Substitutions in a minibinder against a P27 family phage terminase small subunit

The target is a bacterial phage terminase small subunit of the P27 family, or possibly one domain of it.

Target sequence: MCRMNAAMKEQHFSRINDERARRVYDYLCASCELREGGLTDADQMLVYDYAYAEQVKQQLQDDIKARGIGREYTNGRQKYWQDNKSVPQLRAYCDQQRKTLAELRLTPTSRKAAALDLDDDFATY

Starting binder sequence: QSFKDLSKFDQIDIYLPLALSVKSALEELKENGDDGEDSKKIRKILKKILKYLIRKANELMDIIMENGGDDDFQNQ

Folding the sequences together gives this model.
């Protein structure tokens, strides 16, 4: 069974300081250890990408809460709309996380498929 | 009662280490090569327990990943 690489985790946690993001990291690593294939170094790098994005998303959400999705302002006789760029960037990180989770085989669909494999042992009796 | 006061992350911190321990026990039993009837029964029971723990962890993971692990979801 592949297990967490402690040196990689130490390096990753030098860049992830948010407690929630660190817990997500540990949780995804454990999920990889439980599923078929175990936790490889490549998996752990993807877990880092996911957890780091979780940290950045929190900052983007805070910015959107503070500034909203955009603001109207006046320059001379014209009105302008300026979008808060944190909104599209938040969506980009969400999309990246969805793809990363699929590569890790930890989407809800993948996790349900793994649970059905355990059921085969119980269904034969 | 005190378990209900735990956040979703705190609850999953109980289920996941337990699931890993059960999986490790299953792997040790398999590696020992004991194909006796009692060993087969123990492995079946451990697999059932492991399935339950994984299902609970997956339910919590879905909530945490979708909603950010907010304690406000305890009533959902």
């Amino acid at each position: 069974m592949c297990r967490m690489n402690a040196a990689m985790k130490e390096q990753h946690f030098s860049r992830i300081n948010d407690e929630r993001a660190r817990r997500v990291y540990d949780y995804l690593c454990a999920s990889c250890e439980l599923r078929e294939g175990g936790l490889t170094d490549a998996d752990q790098m993807l877990v880092y990408d996911y957890a780091y994005a979780e940290q950045v998303k929190q900052q983007l959400q805070d910015d959107i809460k503070a500034r909203g999705i955009g603001r109207e302002y006046t320059n001379g006789r014209q009105k302008y709309w300026q979008d808060n760029k944190s909104v599209p960037q938040l969506r980009a990180y969400c999309d990246q996380q969805r793809k990363t989770l699929a590569e890790l085989r930890l989407t809800p669909t993948s996790r349900k498929a793994a649970a059905l494999d355990l059921d085969d042992d119980f269904a034969t009796y | 009662q005190s378990f209900k006061d735990l956040s979703k992350f705190d609850q999953i911190d109980i289920y996941l280490p337990l699931a890993l321990s059960v999986k490790s026990a299953l792997e040790e039993l398999k590696e020992n090569g004991d194909d006796g009837e009692d060993s087969k029964k123990i492995r079946k029971i451990l697999k059932k327990i492991l399935k339950y723990l994984i299902r609970k962890a997956n339910e919590l993971m879905d909530i945490i990943m979708e909603n950010g692990g907010d304690d406000d979801f305890q009533n959902q």

All structures and binding outcomes described here come from computation, and none has been measured.

1. F9R is predicted to weaken binding relative to the starting design, which is the first template (the best design so far, on which each variant is built). Binder F9 lies against target R20 and R23. Arginine keeps only the contact with R23 and brings like charges together, so repulsion is a likely cause. The template stands.

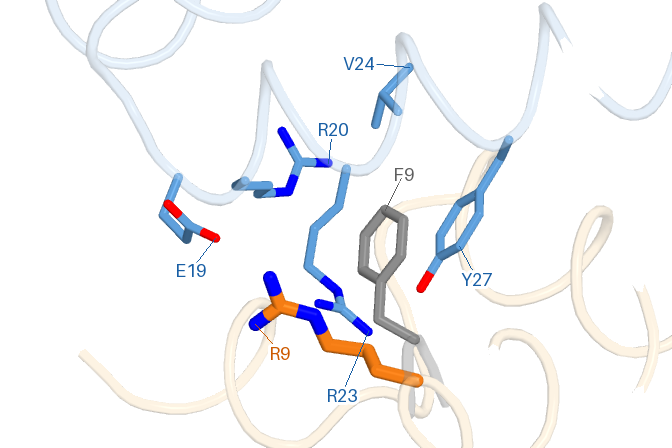
F9R near target R20, R23 and Y27, with the old side chain in gray, the new one in orange and target residues in blue. Only one of the repeated predictions is pictured each time, with dashes for its possible hydrogen bonds; only those that persist from model to model count as bonds in the text.

2. K51L+D62W+I64L is predicted to diminish binding, and is set aside. In the template, binder K51 and D62 form salt bridges with target D119 and R111, and the backbone of binder I64 hydrogen-bonds to target R20. Neither leucine nor tryptophan can supply the missing charges, which may explain the result, but the variant has no reliable modelled placement to inspect.

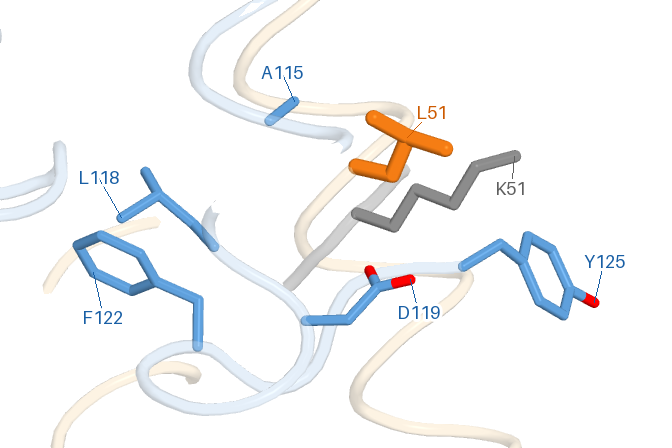
K51L near target L118, D119 and F122.

3. D10E+A19G+M61W is predicted to be tolerated, with no gain to carry forward. Binder E10 loses the salt bridge to target R23, and G19 only grazes target L34. On the second helix, W61 rests on target V24, Y27 and L28, where methionine met Y27 and R111. This patch apparently has room for a large ring, though gains and losses may be cancelling.

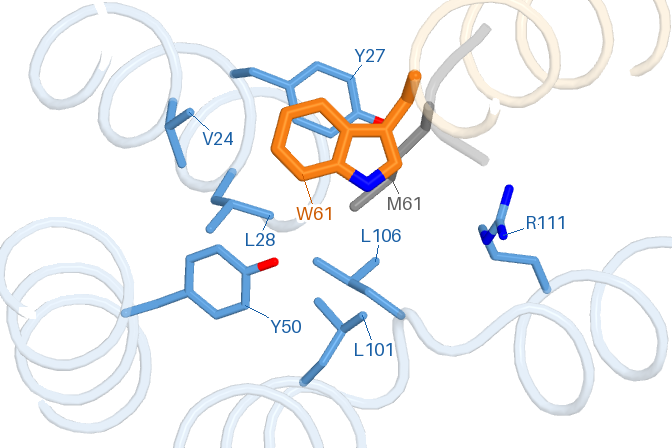
M61W among target V24, Y27, L28 and R111.

4. G68Y leaves predicted binding about the same, and the template is kept. This loop glycine hardly reaches target R20. Tyrosine lies against target E54 and K57 and hydrogen-bonds to target Q58 as the binder shifts, yet the added contacts bring no net benefit.

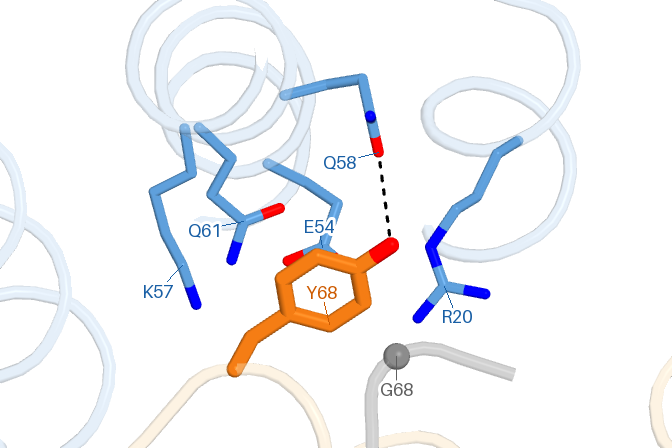
G68Y near target E54, K57 and Q58, with the old binder laid onto the new pose.

5. A19M+M61N+D62I is predicted to destabilize the complex severely, and is dropped. No dependable pose emerges. The variant enlarges the small side chain facing target L34, puts a polar amide where methionine packed against target Y27, and removes the acid paired with target R111. Any of these could contribute.

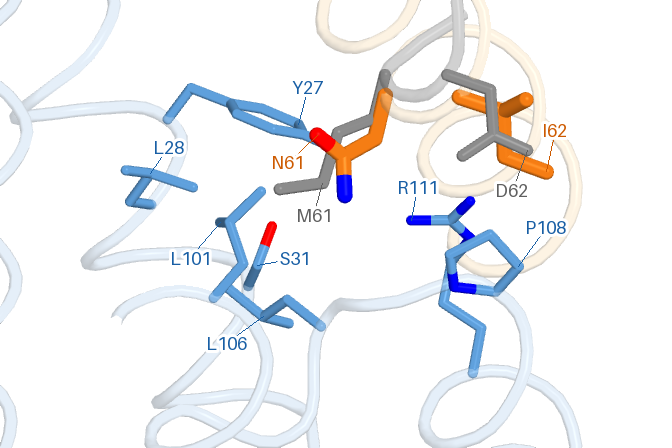
M61N and D62I near target Y27, L28 and R111.

6. F9W+K23R+M65G is predicted to be roughly neutral, so the template remains. Binder W9 covers target R23 and V24 in place of R20 and R23. Binder R23 keeps lysine's hydrogen bond to the backbone of target L34 but not to E33, and G65 gives up methionine's packing on target L28 and Y50. The binder shifts and gains contacts with target D119 and F122, which may compensate.

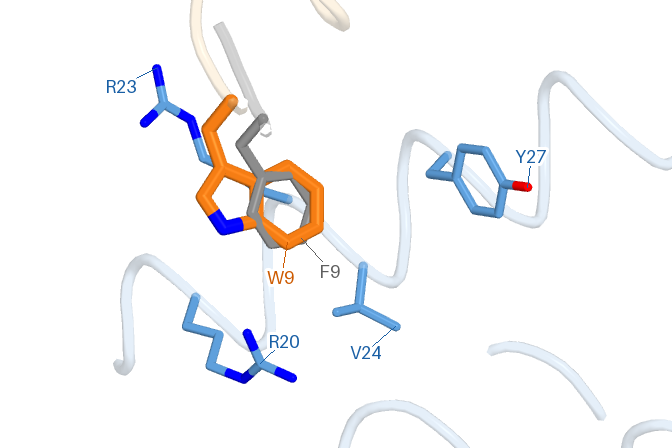
F9W beside target R20, R23, V24 and Y27.

7. D10E+L16E+K48A is predicted to be damaging, and is not kept. Binder E10 again loses the salt bridge to target R23, while A48 lacks lysine's contact with target F122. Binder E16 preserves leucine's packing on target Y27 and A30 and adds a hydrogen bond to target S31, in a shifted pose. Partly burying a carboxylate may be costly, but its effect is not isolated.

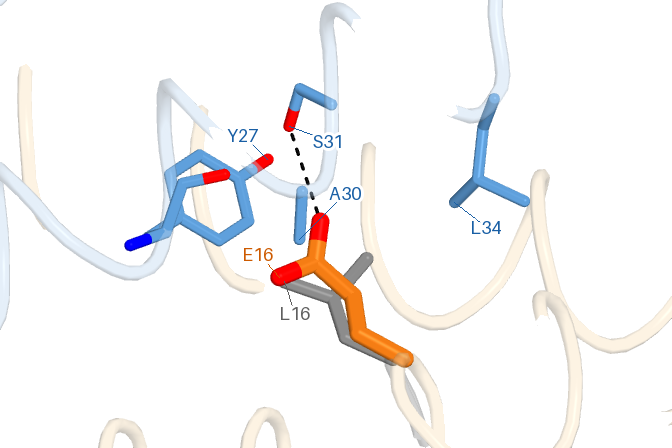
L16E beside target Y27, A30 and S31.

8. L20V+N58Q+I64E is predicted to be tolerated, without displacing the template. The shorter binder V20 still touches target L34 but no longer E33, and binder Q58 lies against target R111 without asparagine's hydrogen bonding. Binder E64 forms a salt bridge with target R20, replacing a backbone hydrogen bond and perhaps offsetting these losses as the pose adjusts.

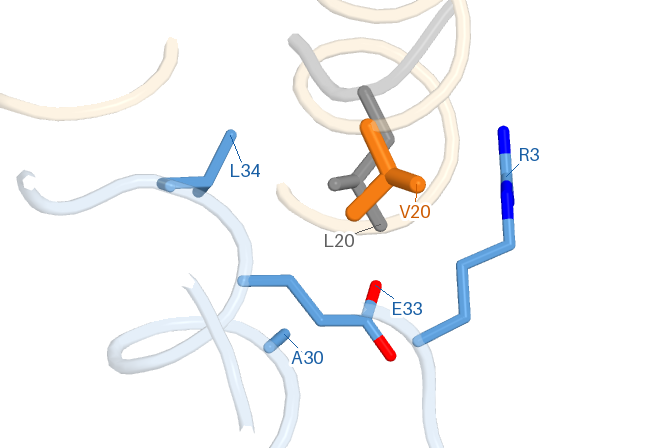
L20V near target E33 and L34.

9. G69Q makes little difference to predicted binding, and is left behind. The loop glycine skims target R20, and glutamine extends toward target E54, Q58 and Q61 without engaging any of them firmly.

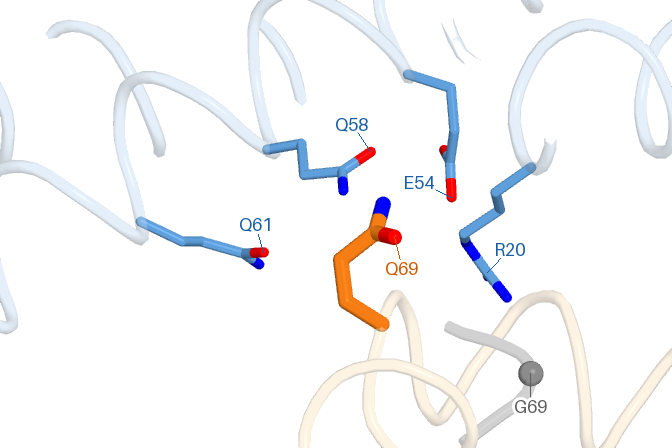
G69Q near target R20, E54, Q58 and Q61, with the old binder laid onto the new pose.

10. L16Q is predicted to strengthen binding greatly, and becomes the template. Glutamine retains leucine's packing on target Y27 and A30, while its amide hydrogen-bonds to target S31 and the backbone of Y27. The binder shifts, bringing its I54 onto target L34 and its K47 onto target Y125, and loosening its contact with target R111. The glutamate in variant 7 also reached S31, but it is charged and cannot donate a hydrogen bond to a backbone carbonyl. A neutral amide therefore seems better matched to this site.

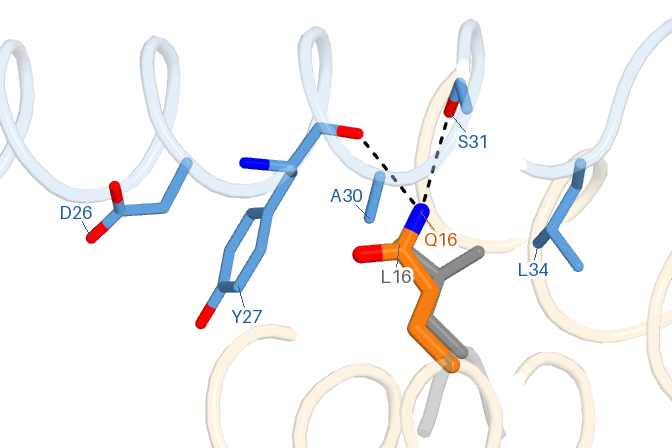
L16Q beside target Y27, A30 and S31.

11. F9W+K23N+G68D is predicted to diminish binding, and the L16Q template stays. The binder adopts a different pose. Its W9 meets target V87, L90 and R91 instead of R20, R23 and Y27, and its N23 meets target W81 instead of bonding to the backbone of E33 and L34. Binder D68, at a previously free position, pairs with target K57 but lies near the like charge of E54. Since F9W appeared in a tolerated variant, the other substitutions are suspects, although the template has also changed.

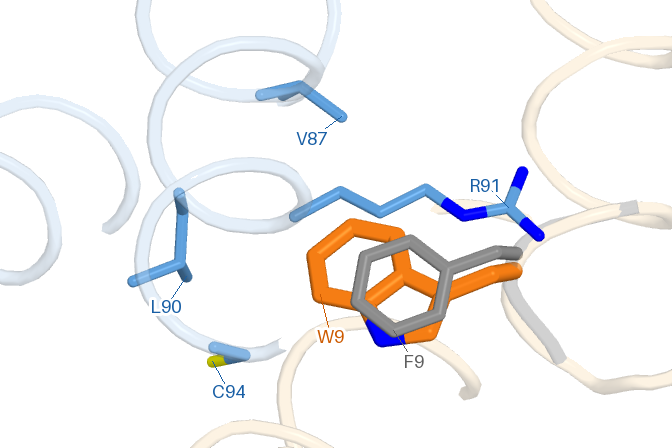
F9W near target V87, L90 and R91, with the old binder laid onto the new pose.

12. K23R+K44M+F73Y is predicted to weaken binding, and is discarded. Binder R23 bonds to the backbone of target E33 alone, losing lysine's hold on L34 and M1. Binder M44 loses lysine's contact with target Y125, while binder Y73 newly touches target E19 and R20. In the shifted pose, binder K47 and K51 also leave target Y125 and L118, so a looser grip on the target's C-terminal segment may contribute.

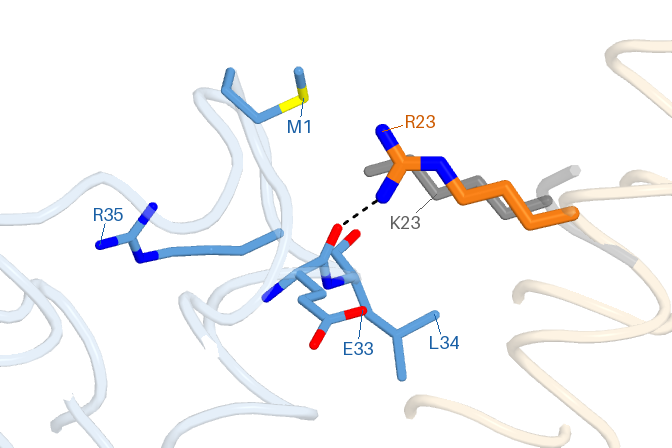
K23R near target M1, E33 and L34.

13. I54K is predicted to be tolerated, and the template is unchanged. Lysine's aliphatic stem takes over isoleucine's packing on target L34 and its amine bonds to that residue's backbone, while binder K51 slips off target L118. The exchange appears about even.

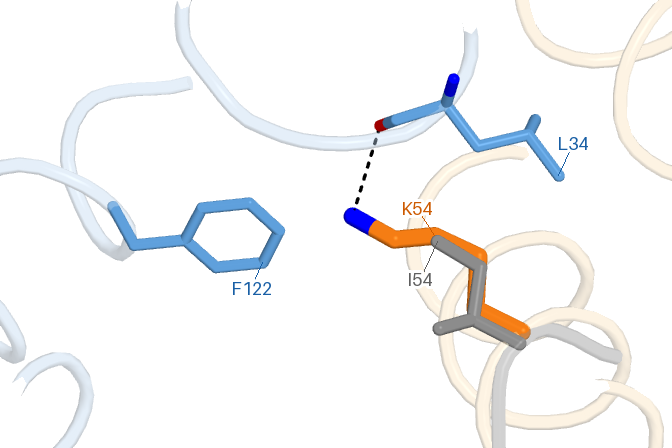
I54K near target L34 and F122.

14. A19L is predicted to be highly damaging, and is not adopted. Binder A19 sits directly against target L34, and with leucine there the complex has no trustworthy pose. Methionine at this position accompanied a similar outcome, whereas glycine appeared in a tolerated variant. Together these results suggest space for only a very small residue.

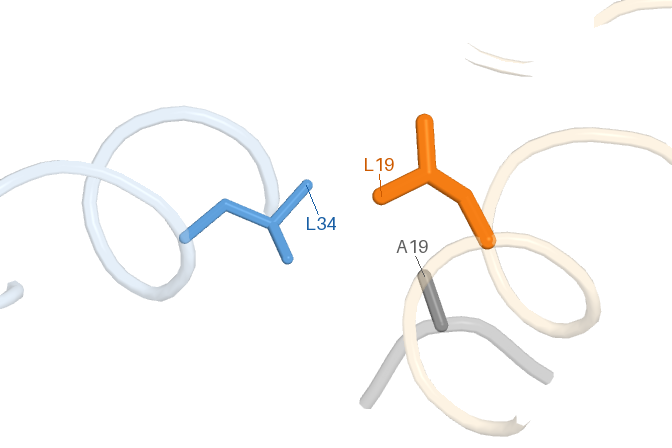
A19L facing target L34.

15. M65L is predicted to boost binding, and is carried forward. Methionine touches target V24, L28 and Y50; leucine keeps V24 and Y50 and trades L28 for L101. The branched, less flexible side chain may fit this hydrophobic patch more economically in this template.

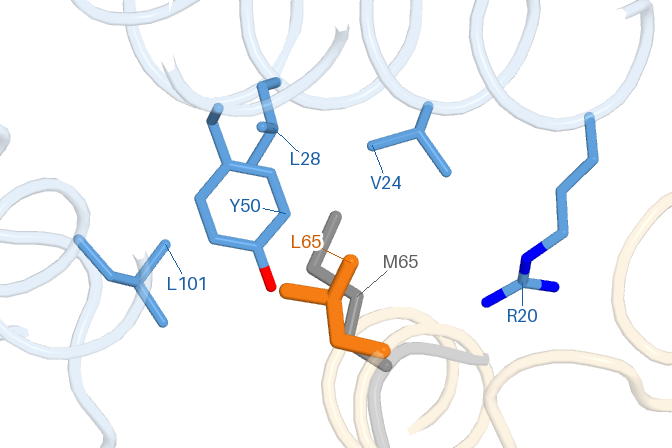
M65L among target V24, L28, Y50 and L101.

16. D13E+S24A+L65M is predicted to stabilize the complex further, and becomes the template. Binder D13 contacted target Y27, whereas the longer E13 forms a salt bridge with target R23. Binder D10 also pairs with that arginine, and binder N58 now hydrogen-bonds to target Y27. Binder position 24 has no lasting target contact before or after, though alanine generally favors a helix. The restored M65 touches target V24 and E54 rather than V24, Y50 and L101. No single substitution can be credited, and the reversal does not show that methionine is preferable to leucine.

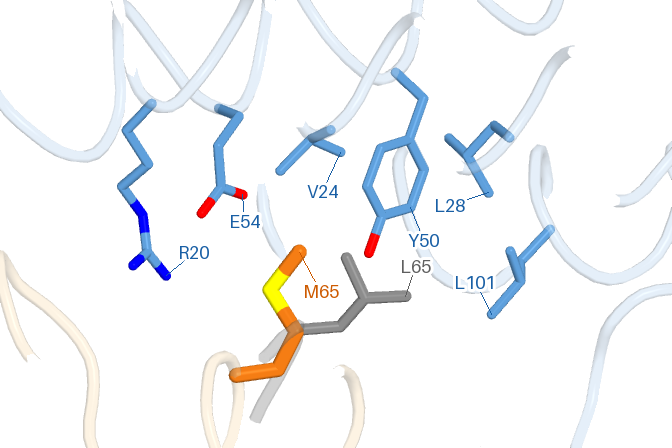
L65M near target V24, Y50, E54 and L101.

17. S7L is predicted to weaken binding sharply, so the template is retained. The loop serine only brushes target R23, and leucine makes no stable contact. The binder shifts, and its K23, N58 and M61 lose contacts with target E33, Y27 and V24, respectively, while others form. Local contacts do not explain so large an effect; serine may help cap the start of the first helix.

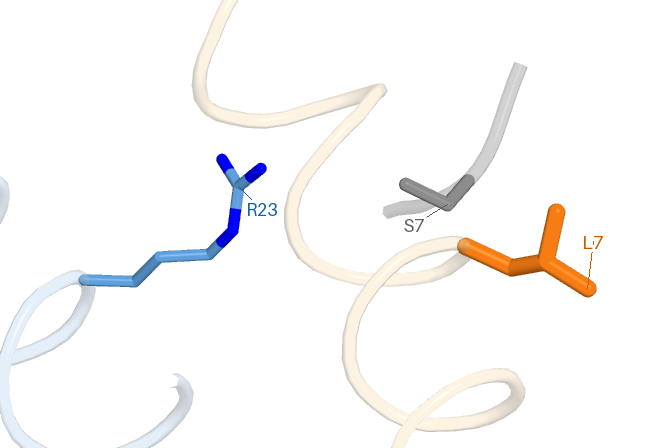
S7L near target R23.

18. I54S has little effect on predicted binding, and is not taken up. Serine gives up most of isoleucine's contact with target L34. Since lysine is also tolerated here, this contact probably contributes little.

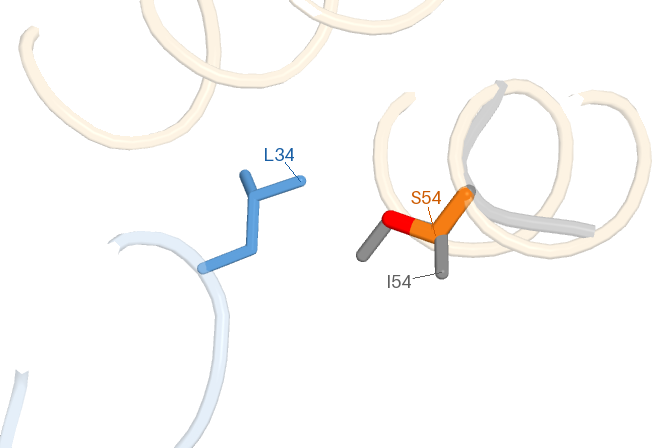
I54S near target L34.

19. F9H+K41Q+K51T is predicted to destabilize the complex, and the template stands. The binder settles in a different pose. Its H9 scarcely meets target R20, where phenylalanine covered R20, R23 and V24, and its T51 touches target L116 in place of lysine's contact with L118 and salt bridge to D119. Binder position 41 stays clear of the target, making the other substitutions likelier causes.

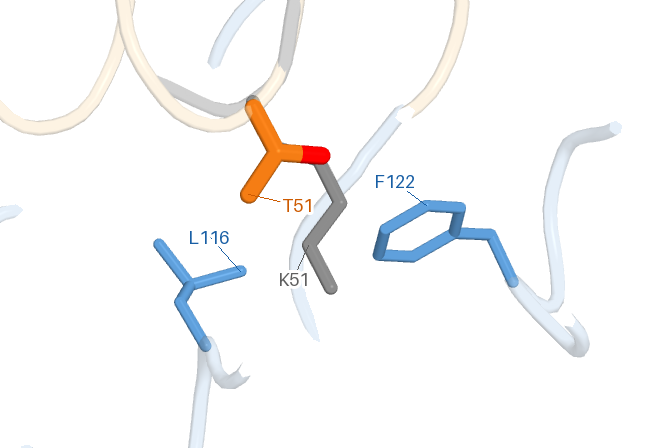
K51T near target L116 and F122, with the old binder laid onto the new pose.

The best design overall is variant 16, which differs from the start by D13E+L16Q+S24A. It is predicted to bind far more strongly, and its interface is modelled with confidence.

Final binder sequence: QSFKDLSKFDQIEIYQPLALSVKAALEELKENGDDGEDSKKIRKILKKILKYLIRKANELMDIIMENGGDDDFQNQ

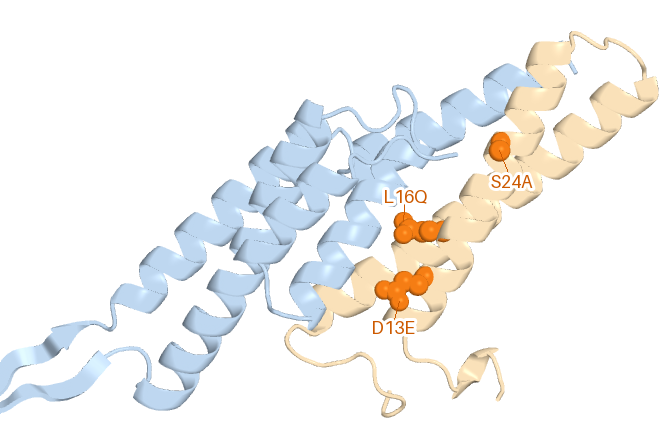
The final complex, with the target in pale blue, the binder in pale orange and side chains that differ from the start as orange spheres.

Against this target, the predictions most clearly favor a neutral amide at binder position 16, able to pack on target Y27 and A30 while hydrogen-bonding to S31 and the Y27 backbone. Around target L34, they favor a very small residue at binder position 19, flanked by L20 and by K23, which reaches the target backbone. Near target R20 and R23, they favor a hydrophobic aromatic ring at binder position 9, and the best design supplies acids at 10, 13, 71 and 72.

On the binder's second helix, the favored designs place hydrophobic side chains at 61 and 65 against the patch around target V24, an acid at 62 opposite target R111, and lysines at 47 and 51 opposite target D121 and D119. Support for these charge pairs is less direct, since none was changed alone. Binder position 54 is permissive, and the larger residues tried at 68 and 69 offer no predicted gain. The predictions argue against bulk at binder position 19, positive charge at 9, and replacing the loop serine at 7 with leucine.